# Antibody variants against a Clostridium RusA family endodeoxyribonuclease

The target was a RusA family crossover junction endodeoxyribonuclease from Clostridium, possibly a single domain of it. The site combined a largely hydrophobic stretch of helix, the loop following it and a neighbouring strand.

Target sequence: MLQGARWKIPRRLYKALIVAYYKIPKSYSKKRVQAIRDGLEKPIKKPDADNIAKIILDSLNGIAYKDDSQIIELSVIKRYTEENERVEFELI

Starting antibody Fv: VH: EVQLVESGGGLVQPGGSLRLSCAASGFTSSFNVLNWVRQAPGKGLEWVSWITNKDGNTYYADSVKGRFTISRDNAKNSLSLQMNSLRDEDTAVYYCARLELSVGNNGLDVWGQGTTVTVSS VL: DIQMTQSPSSVSASVGDRVTITCRASQGIGNGLAWYQQKPGKAPKFLIYAASNLHSGVPSRFSGSGSGTDFTLTISSLQPEDFATYYCLQFRSRAWTFGGGTKVEIK

In silico complex, binder last:
Amino acid sequence: MLQGARWKIPRRLYKALIVAYYKIPKSYSKKRVQAIRDGLEKPIKKPDADNIAKIILDSLNGIAYKDDSQIIELSVIKRYTEENERVEFELI
Amino acid sequence: EVQLVESGGGLVQPGGSLRLSCAASGFTSSFNVLNWVRQAPGKGLEWVSWITNKDGNTYYADSVKGRFTISRDNAKNSLSLQMNSLRDEDTAVYYCARLELSVGNNGLDVWGQGTTVTVSS
Amino acid sequence: DIQMTQSPSSVSASVGDRVTITCRASQGIGNGLAWYQQKPGKAPKFLIYAASNLHSGVPSRFSGSGSGTDFTLTISSLQPEDFATYYCLQFRSRAWTFGGGTKVEIK
């Protein structure tokens, strides 16, 4: 073991969940909208999931948590919504 | 629909106290951060403090630490700034501002119109 | 705390000119930088997030670039409504810091 070193108690560790809701474009056909409602089509347009994670976690660094190293597990989900576009964020 | 409306500004003597309020409405995300930002006459913007809705985490600019206290009441959708031991350099327009989380926007996207605090003998 | 050095402090320009404004962070902030426009007597208006992405409704003549420590806001063809003061904001650290501002004035 490390002689002469004192292992500090780790800061609180988190699992982070990000759900990004994209509005269904008005230009989509009724058939395409129905495919979305049936769960057959997910958002593949930009921003990509990794870019969303970077933007959100950078914005919350030192605010929701002290350092992003405290995030030991990250989930990012892209979904359509028929309501307002939004991002839901949760620390577990 | 997100709206922020500040109130409580006024004239106060040095060493005095004042409490600012911000009425907030229309939030769509489950996590949000409210801010106070001030601007002295003819000067630039200065961030003052933020507070989260979850866990009530706060942070302050060094210039106001120990004198100002930020608080919020999530049930009433209100933000407050208790300002004590006021100084001439605290004279400014005080803005309430929100950090937005969205797929395409992250930053202080909604601002109130400001409330003026004047610290003068 | 992270200092933000914004330059120039003012610029005189004509409609149609290309205007470039810079912000430099005293240490790396990744892309944790936003740009704001402010007209006299008004609250700031959000322009650019994450250094380079336009906020909804912002005209395409505005663009942002940079990462790390050096950041640029560019107006490709200045319009009458663009005469204002521009601020950068870093929020990578717990204490947030605005740049000193750049006033864009009519020549």

None of these binders was made or assayed; structures and outcomes alike were computed. Numbering is sequential along each chain, with binder residues marked heavy or light.

In the starting model, heavy Phe31 and heavy Leu101 covered a hydrophobic patch around target Leu60. Heavy Trp50, heavy Thr52 and light Trp96 surrounded target Ile63, whose backbone formed a hydrogen bond with heavy Asn57. This Fv was the first working design.

## Design 1: heavy Asn105→Gly

The heavy Asn105→Gly variant was predicted to bind more strongly than the working design. The asparagine, in CDR-H3, had made no stable contact, whereas glycine brushed target Ile55. Elsewhere, heavy Lys54 settled against target Leu91, though near the like charge of target Arg12, and heavy Val103 left target Tyr22. Removing the side chain may have let the loop sit more comfortably beside the helix. The edit was kept.

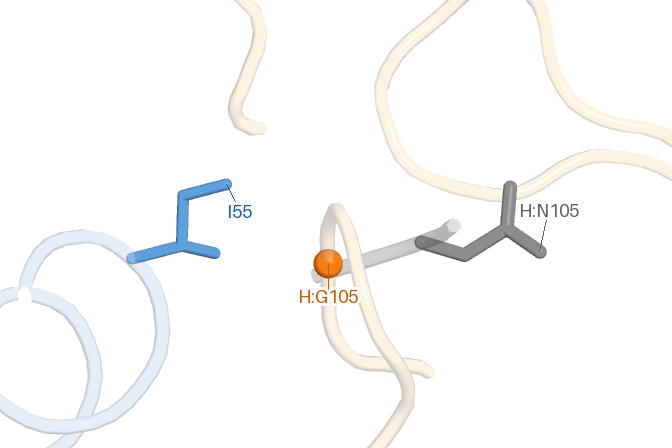
Heavy Asn105→Gly beside target Ile55, with the old side chain in gray, the new residue in orange and the target in blue. Here and below, any dashes link polar atoms that lie close in one sampled model; the text counts only contacts that most of the models share.

## Design 2: heavy Ser102→Leu

Heavy Ser102→Leu was built on the working design and was modelled as the stronger binder. This CDR-H3 serine had grazed target Ile56 and Val87, and leucine extended that light contact to target Glu85 and Arg86. Heavy Val103 regained target Tyr22, and light Ser56 formed a hydrogen bond with target Asn84. The longer side chain probably covered the strand better. It was carried forward.

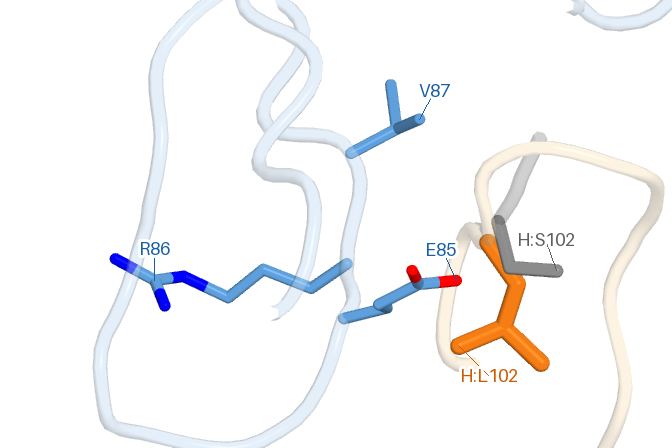
Heavy Ser102→Leu with target Glu85, Arg86 and Val87.

## Design 3: heavy Thr52→Leu

Note on heavy Thr52→Leu: predicted affinity fell sharply. Threonine in CDR-H2 had rested against target Ile63, while leucine only skimmed target Ile63 and Ala64. The backbone hydrogen bond between heavy Phe31 and target Phe89 disappeared, and heavy Lys54 moved away from target Arg12 and Leu91. Leucine may have been too bulky for this spot, unsettling its neighbours. Threonine stayed.

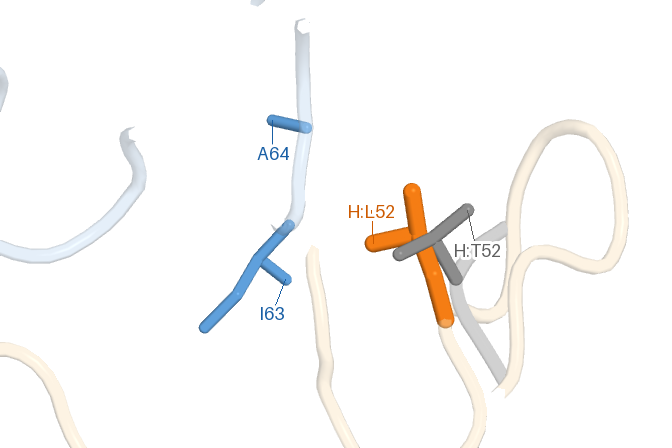
Heavy Thr52→Leu with target Ile63 and Ala64.

## Design 4: heavy Asn106→Ile

In a word, the prediction for heavy Asn106→Ile was better. This CDR-H3 position exchanged a hydrogen bond to target Ser59 for packing against the same residue. An interface hydrogen bond must repay the cost of stripping water from its partners, so nonpolar contact may have been the better bargain. Isoleucine joined the working design.

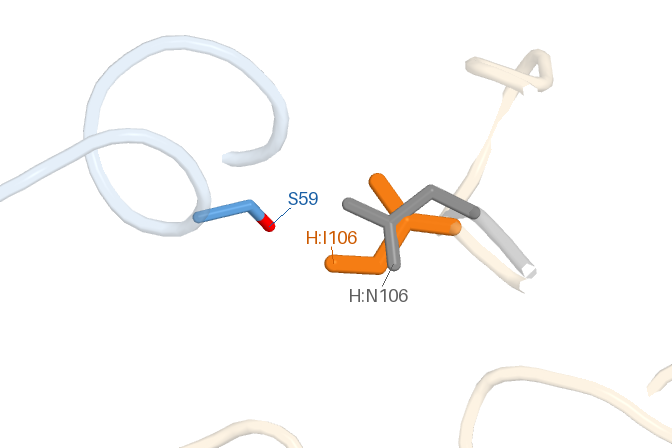
Heavy Asn106→Ile with target Ser59.

## Design 5: heavy Ile106→Ser

The heavy Ile106→Ser variant was a weaker predicted binder than the working design. Close packing against target Ser59 dwindled to a glancing contact. Together with the asparagine result, this suggested that the position benefited more from nonpolar bulk than from a polar group. Isoleucine was retained.

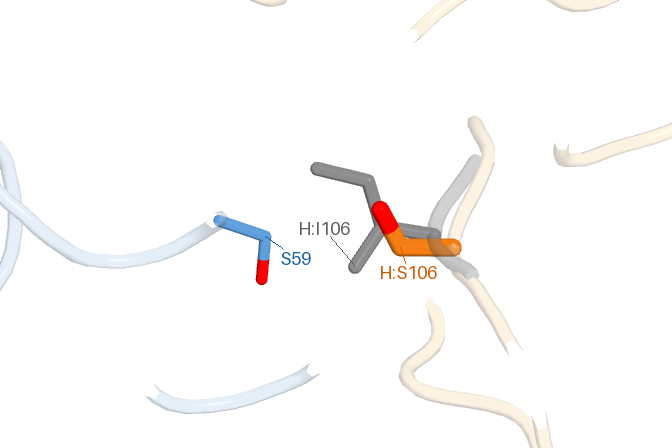
Heavy Ile106→Ser with target Ser59.

## Design 6: light Ser56→Pro

Light Ser56→Pro, made from the working design, was computed to bind neither more nor less strongly. Proline removed the hydrogen bond from CDR-L2 to target Asn84 and made no lasting contact of its own. That peripheral bond apparently contributed little. The edit was not kept.

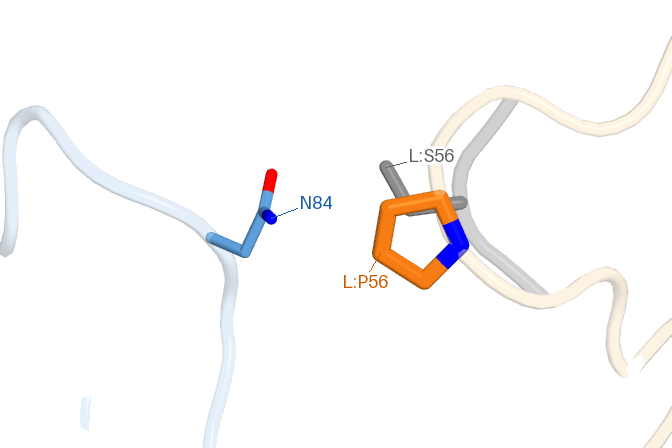
Light Ser56→Pro with target Asn84.

## Design 7: heavy Leu102→Thr

Note on heavy Leu102→Thr: it lowered predicted affinity. Threonine still brushed target Ile56 and Val87 but no longer reached target Glu85 or Arg86, much like the original serine. Leucine's length or hydrophobicity therefore seemed useful, even though its contacts were loose. Leucine stayed.

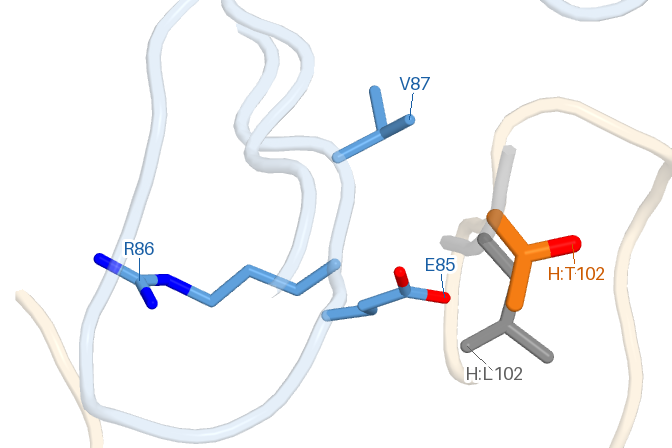
Heavy Leu102→Thr with target Glu85, Arg86 and Val87.

## Design 8: heavy Gly105→Ile

In brief, predicted binding for heavy Gly105→Ile was far worse. Glycine had lain just within reach of target Ile55 and Ile56. The isoleucine variant could not be placed reliably on the target, so its contacts were unknown. A branched side chain may have crowded the helix or prevented a backbone shape that glycine allowed. The edit was dropped.

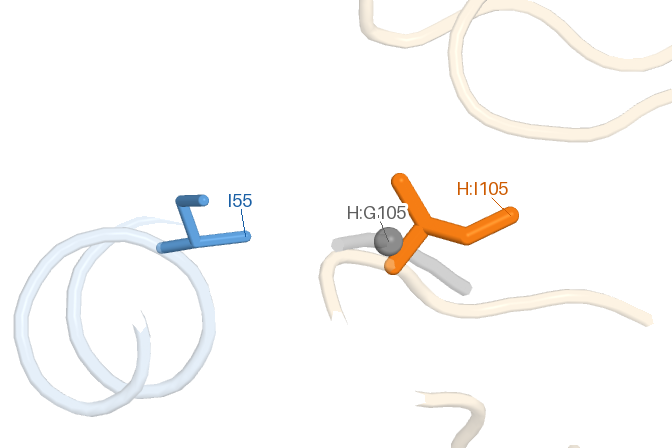
Heavy Gly105→Ile with target Ile55.

## Design 9: light Arg94→Thr

The light Arg94→Thr variant was about level with the working design in predicted binding. Both residues at this CDR-L3 position lay against target Gly62, suggesting that arginine's length and charge were dispensable. New packing of heavy Trp50 on target Gly62 and heavy Val103 on target Ala20 brought no evident benefit. The working design was unchanged.

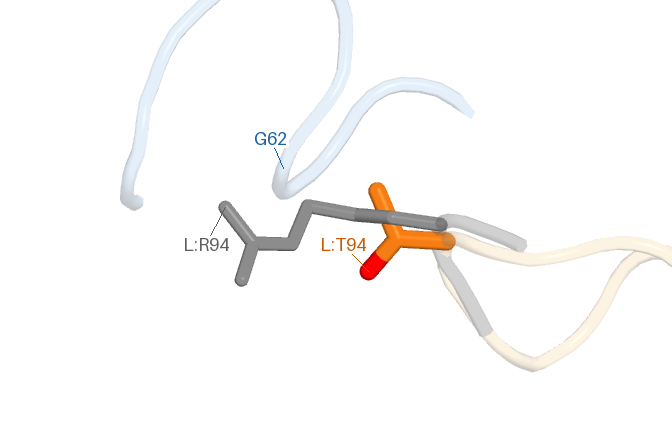
Light Arg94→Thr with target Gly62.

## Design 10: light Trp96→Tyr

Light Trp96→Tyr was built from the working design and bound about equally well in the model. Either aromatic ring in CDR-L3 could cover target Ile63. Heavy Val103 gained target Ala20, while hydrogen bonds from heavy Phe31 and heavy Asn57 to the backbones of target Phe89 and Ala64, respectively, were lost. Preserving the aromatic contact may have been enough. Tryptophan was retained.

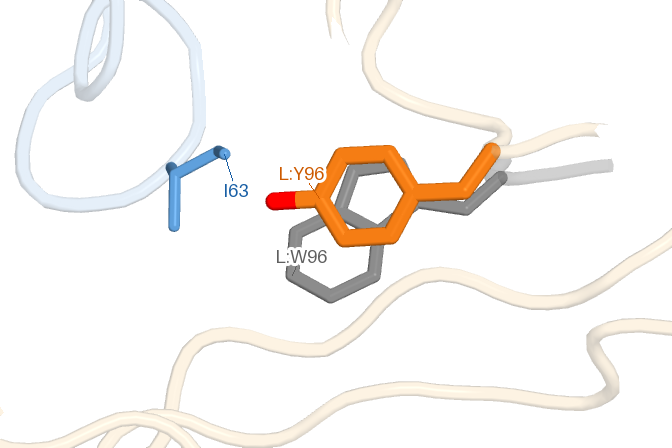
Light Trp96→Tyr with target Ile63.

## Design 11: heavy Leu101→His + heavy Leu102→Ser

Note on heavy Leu101→His + heavy Leu102→Ser: computed affinity dropped steeply. Heavy Leu101, in CDR-H3, had nestled among target Leu60, Val87 and Phe89. Histidine kept the packing and backbone hydrogen bond with target Val87 and met target Ile56, but lost the other two partners. Serine retained only a faint contact with target Val87, and heavy Lys54 picked up target Tyr14.

A polar ring probably suited the hydrophobic patch poorly. However, serine had already fared worse than leucine at heavy position 102, so the loss could not be assigned to histidine alone. Neither edit was kept.

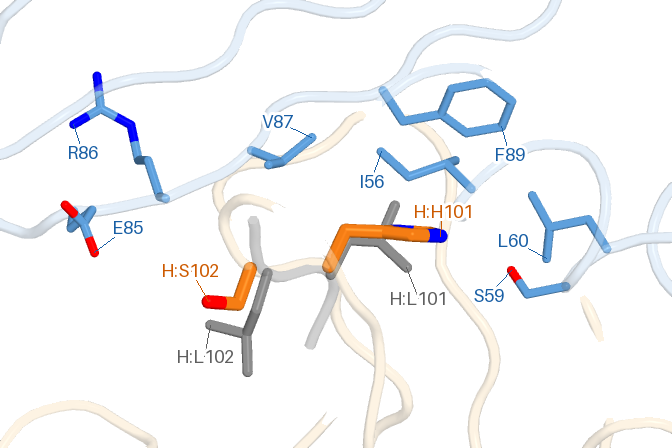
Heavy Leu101→His + heavy Leu102→Ser with target Ile56, Ser59, Leu60, Glu85, Arg86, Val87 and Phe89.

## Design 12: light Arg94→Asn

In a word, the predicted effect of light Arg94→Asn was neutral. Asparagine preserved the packing against target Gly62 and added a hydrogen bond to its backbone, while heavy Val103 again reached target Ala20. The new bond may merely have replaced one with water. Arginine stayed.

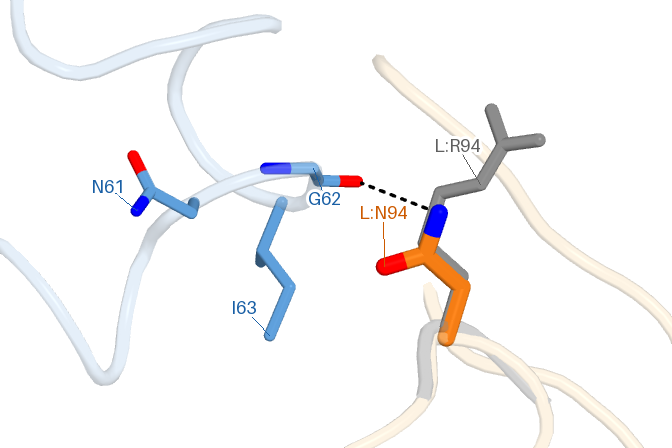
Light Arg94→Asn with target Asn61, Gly62 and Ile63.

## Design 13: light Ser56→Gln

The light Ser56→Gln variant was expected to bind about as well as the working design. Like serine, glutamine hydrogen-bonded to target Asn84. It also leaned on that residue and bonded to the backbone of target Glu85. Since neither removing nor adding contacts here mattered, the position seemed to contribute little. The edit was set aside.

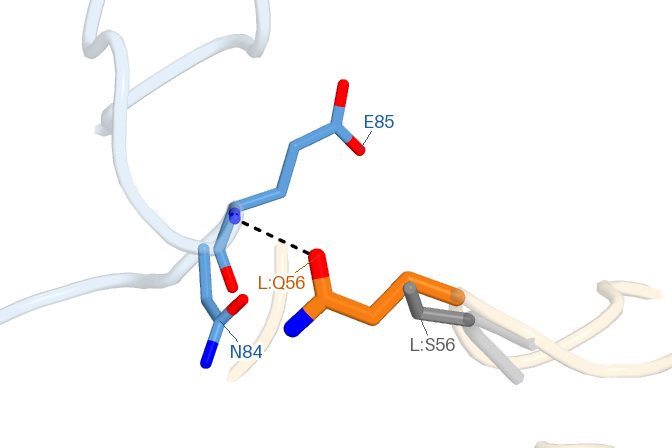
Light Ser56→Gln with target Asn84 and Glu85.

## Design 14: heavy Ser30→Tyr

Heavy Ser30→Tyr, derived from the working design, was neither stronger nor weaker in predicted binding. In the working design, this CDR-H1 serine only grazed target Glu88 and Phe89. Tyrosine lay against target Glu88 and hydrogen-bonded to it, but the cost of taking water from a carboxylate may have cancelled the gain. Serine remained.

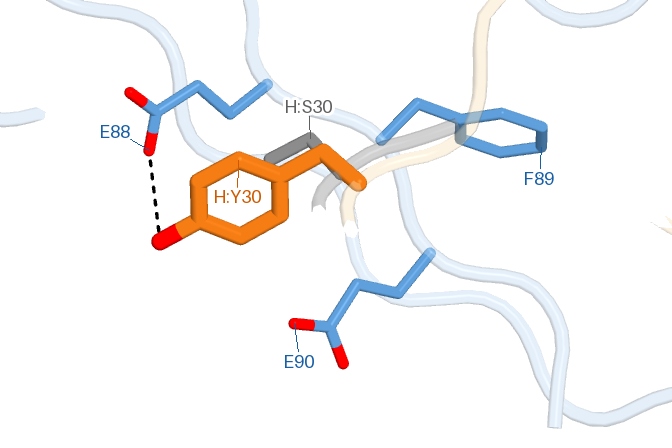
Heavy Ser30→Tyr with target Glu88, Phe89 and Glu90.

## Design 15: heavy Leu101→Phe + heavy Gly105→Arg

Note on heavy Leu101→Phe + heavy Gly105→Arg: the pair greatly weakened predicted affinity. Leucine had fitted against target Leu60, Val87 and Phe89, with glycine close to target Ile55 and Ile56. No trustworthy arrangement of the new complex emerged. This echoed heavy Gly105→Ile and was consistent with crowding, although the effect of phenylalanine was not isolated. Both edits were dropped.

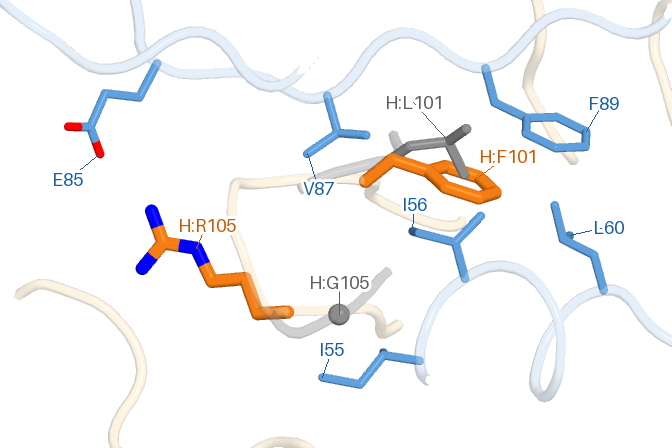
Heavy Leu101→Phe + heavy Gly105→Arg with target Ile55, Ile56, Leu60, Glu85, Val87 and Phe89.

## Design 16: heavy Glu100→Asp

Put briefly, heavy Glu100→Asp was computed to be much worse. The CDR-H3 glutamate had only just reached target Arg86, and the shorter aspartate held no contact. Heavy Phe31 lost its backbone bond to target Phe89 and heavy Lys54 left target Leu91, while heavy Trp50 gained target Gly62. These changes did not readily explain so large a loss; an effect on loop shape was one possibility. Glutamate stayed.

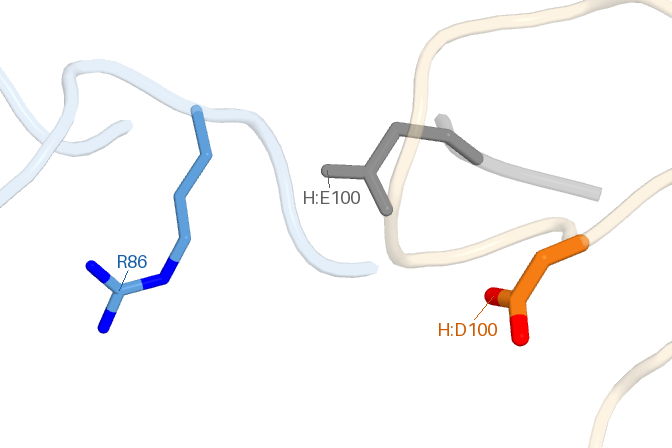
Heavy Glu100→Asp with target Arg86.

## Design 17: light Arg94→Ser

The light Arg94→Ser variant was essentially no different from the working design in modelled binding. Serine replaced packing against target Gly62 with a hydrogen bond to its backbone. Heavy Trp50 met target Gly62, heavy Tyr59 met target Gly4, and heavy Thr58 formed a backbone bond with target Arg6, all without net benefit. The position again appeared tolerant, and arginine was retained.

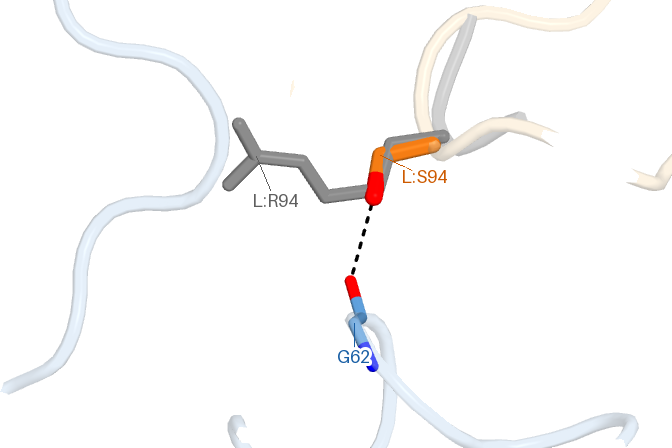
Light Arg94→Ser with target Gly62.

## Design 18: heavy Asp55→Glu + heavy Gly104→Tyr

Heavy Asp55→Glu + heavy Gly104→Tyr was built from the working design and was the stronger predicted binder. In CDR-H2, glutamate kept the salt bridge to target Arg12 and packed against target Tyr14, to which aspartate had hydrogen-bonded. In CDR-H3, glycine's faint contact with target Ile55 gave way to tyrosine resting on target Pro47. Aromatic rings often pair well with proline, but either edit or both could have produced the gain. Both were kept.

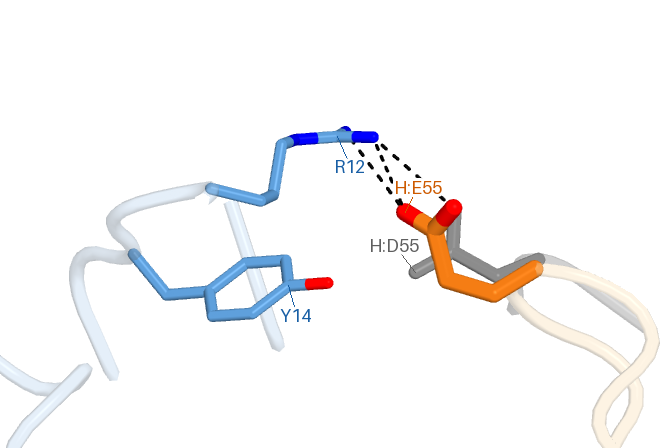
Heavy Asp55→Glu with target Arg12 and Tyr14.

## The resulting design

Design 18 was the best overall, carrying heavy Asp55→Glu + Ser102→Leu + Gly104→Tyr + Asn105→Gly + Asn106→Ile and an unchanged light chain. It was predicted to bind far better than the start, and its interface was modelled with confidence.

Final sequence: VH: EVQLVESGGGLVQPGGSLRLSCAASGFTSSFNVLNWVRQAPGKGLEWVSWITNKEGNTYYADSVKGRFTISRDNAKNSLSLQMNSLRDEDTAVYYCARLELLVYGIGLDVWGQGTTVTVSS VL: DIQMTQSPSSVSASVGDRVTITCRASQGIGNGLAWYQQKPGKAPKFLIYAASNLHSGVPSRFSGSGSGTDFTLTISSLQPEDFATYYCLQFRSRAWTFGGGTKVEIK

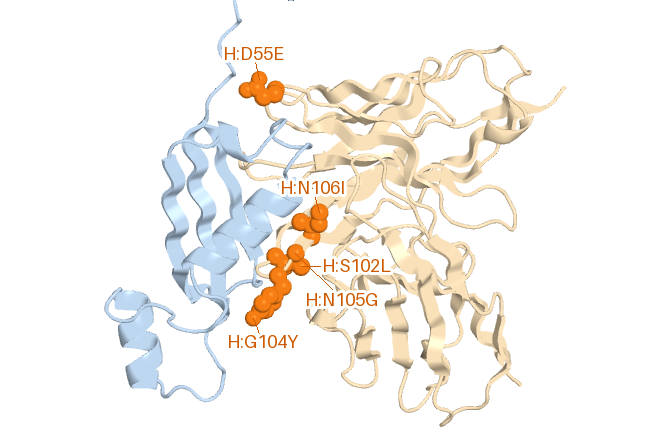
The whole final complex, with the target in pale blue, the binder in pale orange and side chains that differ from the start as orange spheres.

## What this target wants from a binder

The predictions favored hydrophobic cover of the helix and strand, supported by backbone hydrogen bonds. Heavy Phe31 and Leu101 shared target Leu60 and paired with the backbones of target Phe89 and Val87, respectively. Target Ile63 was held by heavy Trp50, a compact heavy Thr52 and an aromatic residue at light position 96, with heavy Asn57 bonding to the loop's backbone.

In heavy CDR-H3, the models preferred glutamate at 100, leucine at 102, glycine at 105 and nonpolar isoleucine at 106. Heavy Tyr104 against target Pro47 and heavy Glu55 beside target Arg12 were favored as a pair, without being tested separately.

The predictions argued against leucine at heavy 52, bulk at heavy 105, small polar residues at heavy 102 or 106, and shortening heavy Glu100. Replacements of heavy Leu101 also fared badly, though only ever alongside another edit. Extra hydrogen bonds at heavy 30, light 56 and light 94 brought no predicted gain, so fit in the centre of the site appeared to matter more than added contacts at its rim.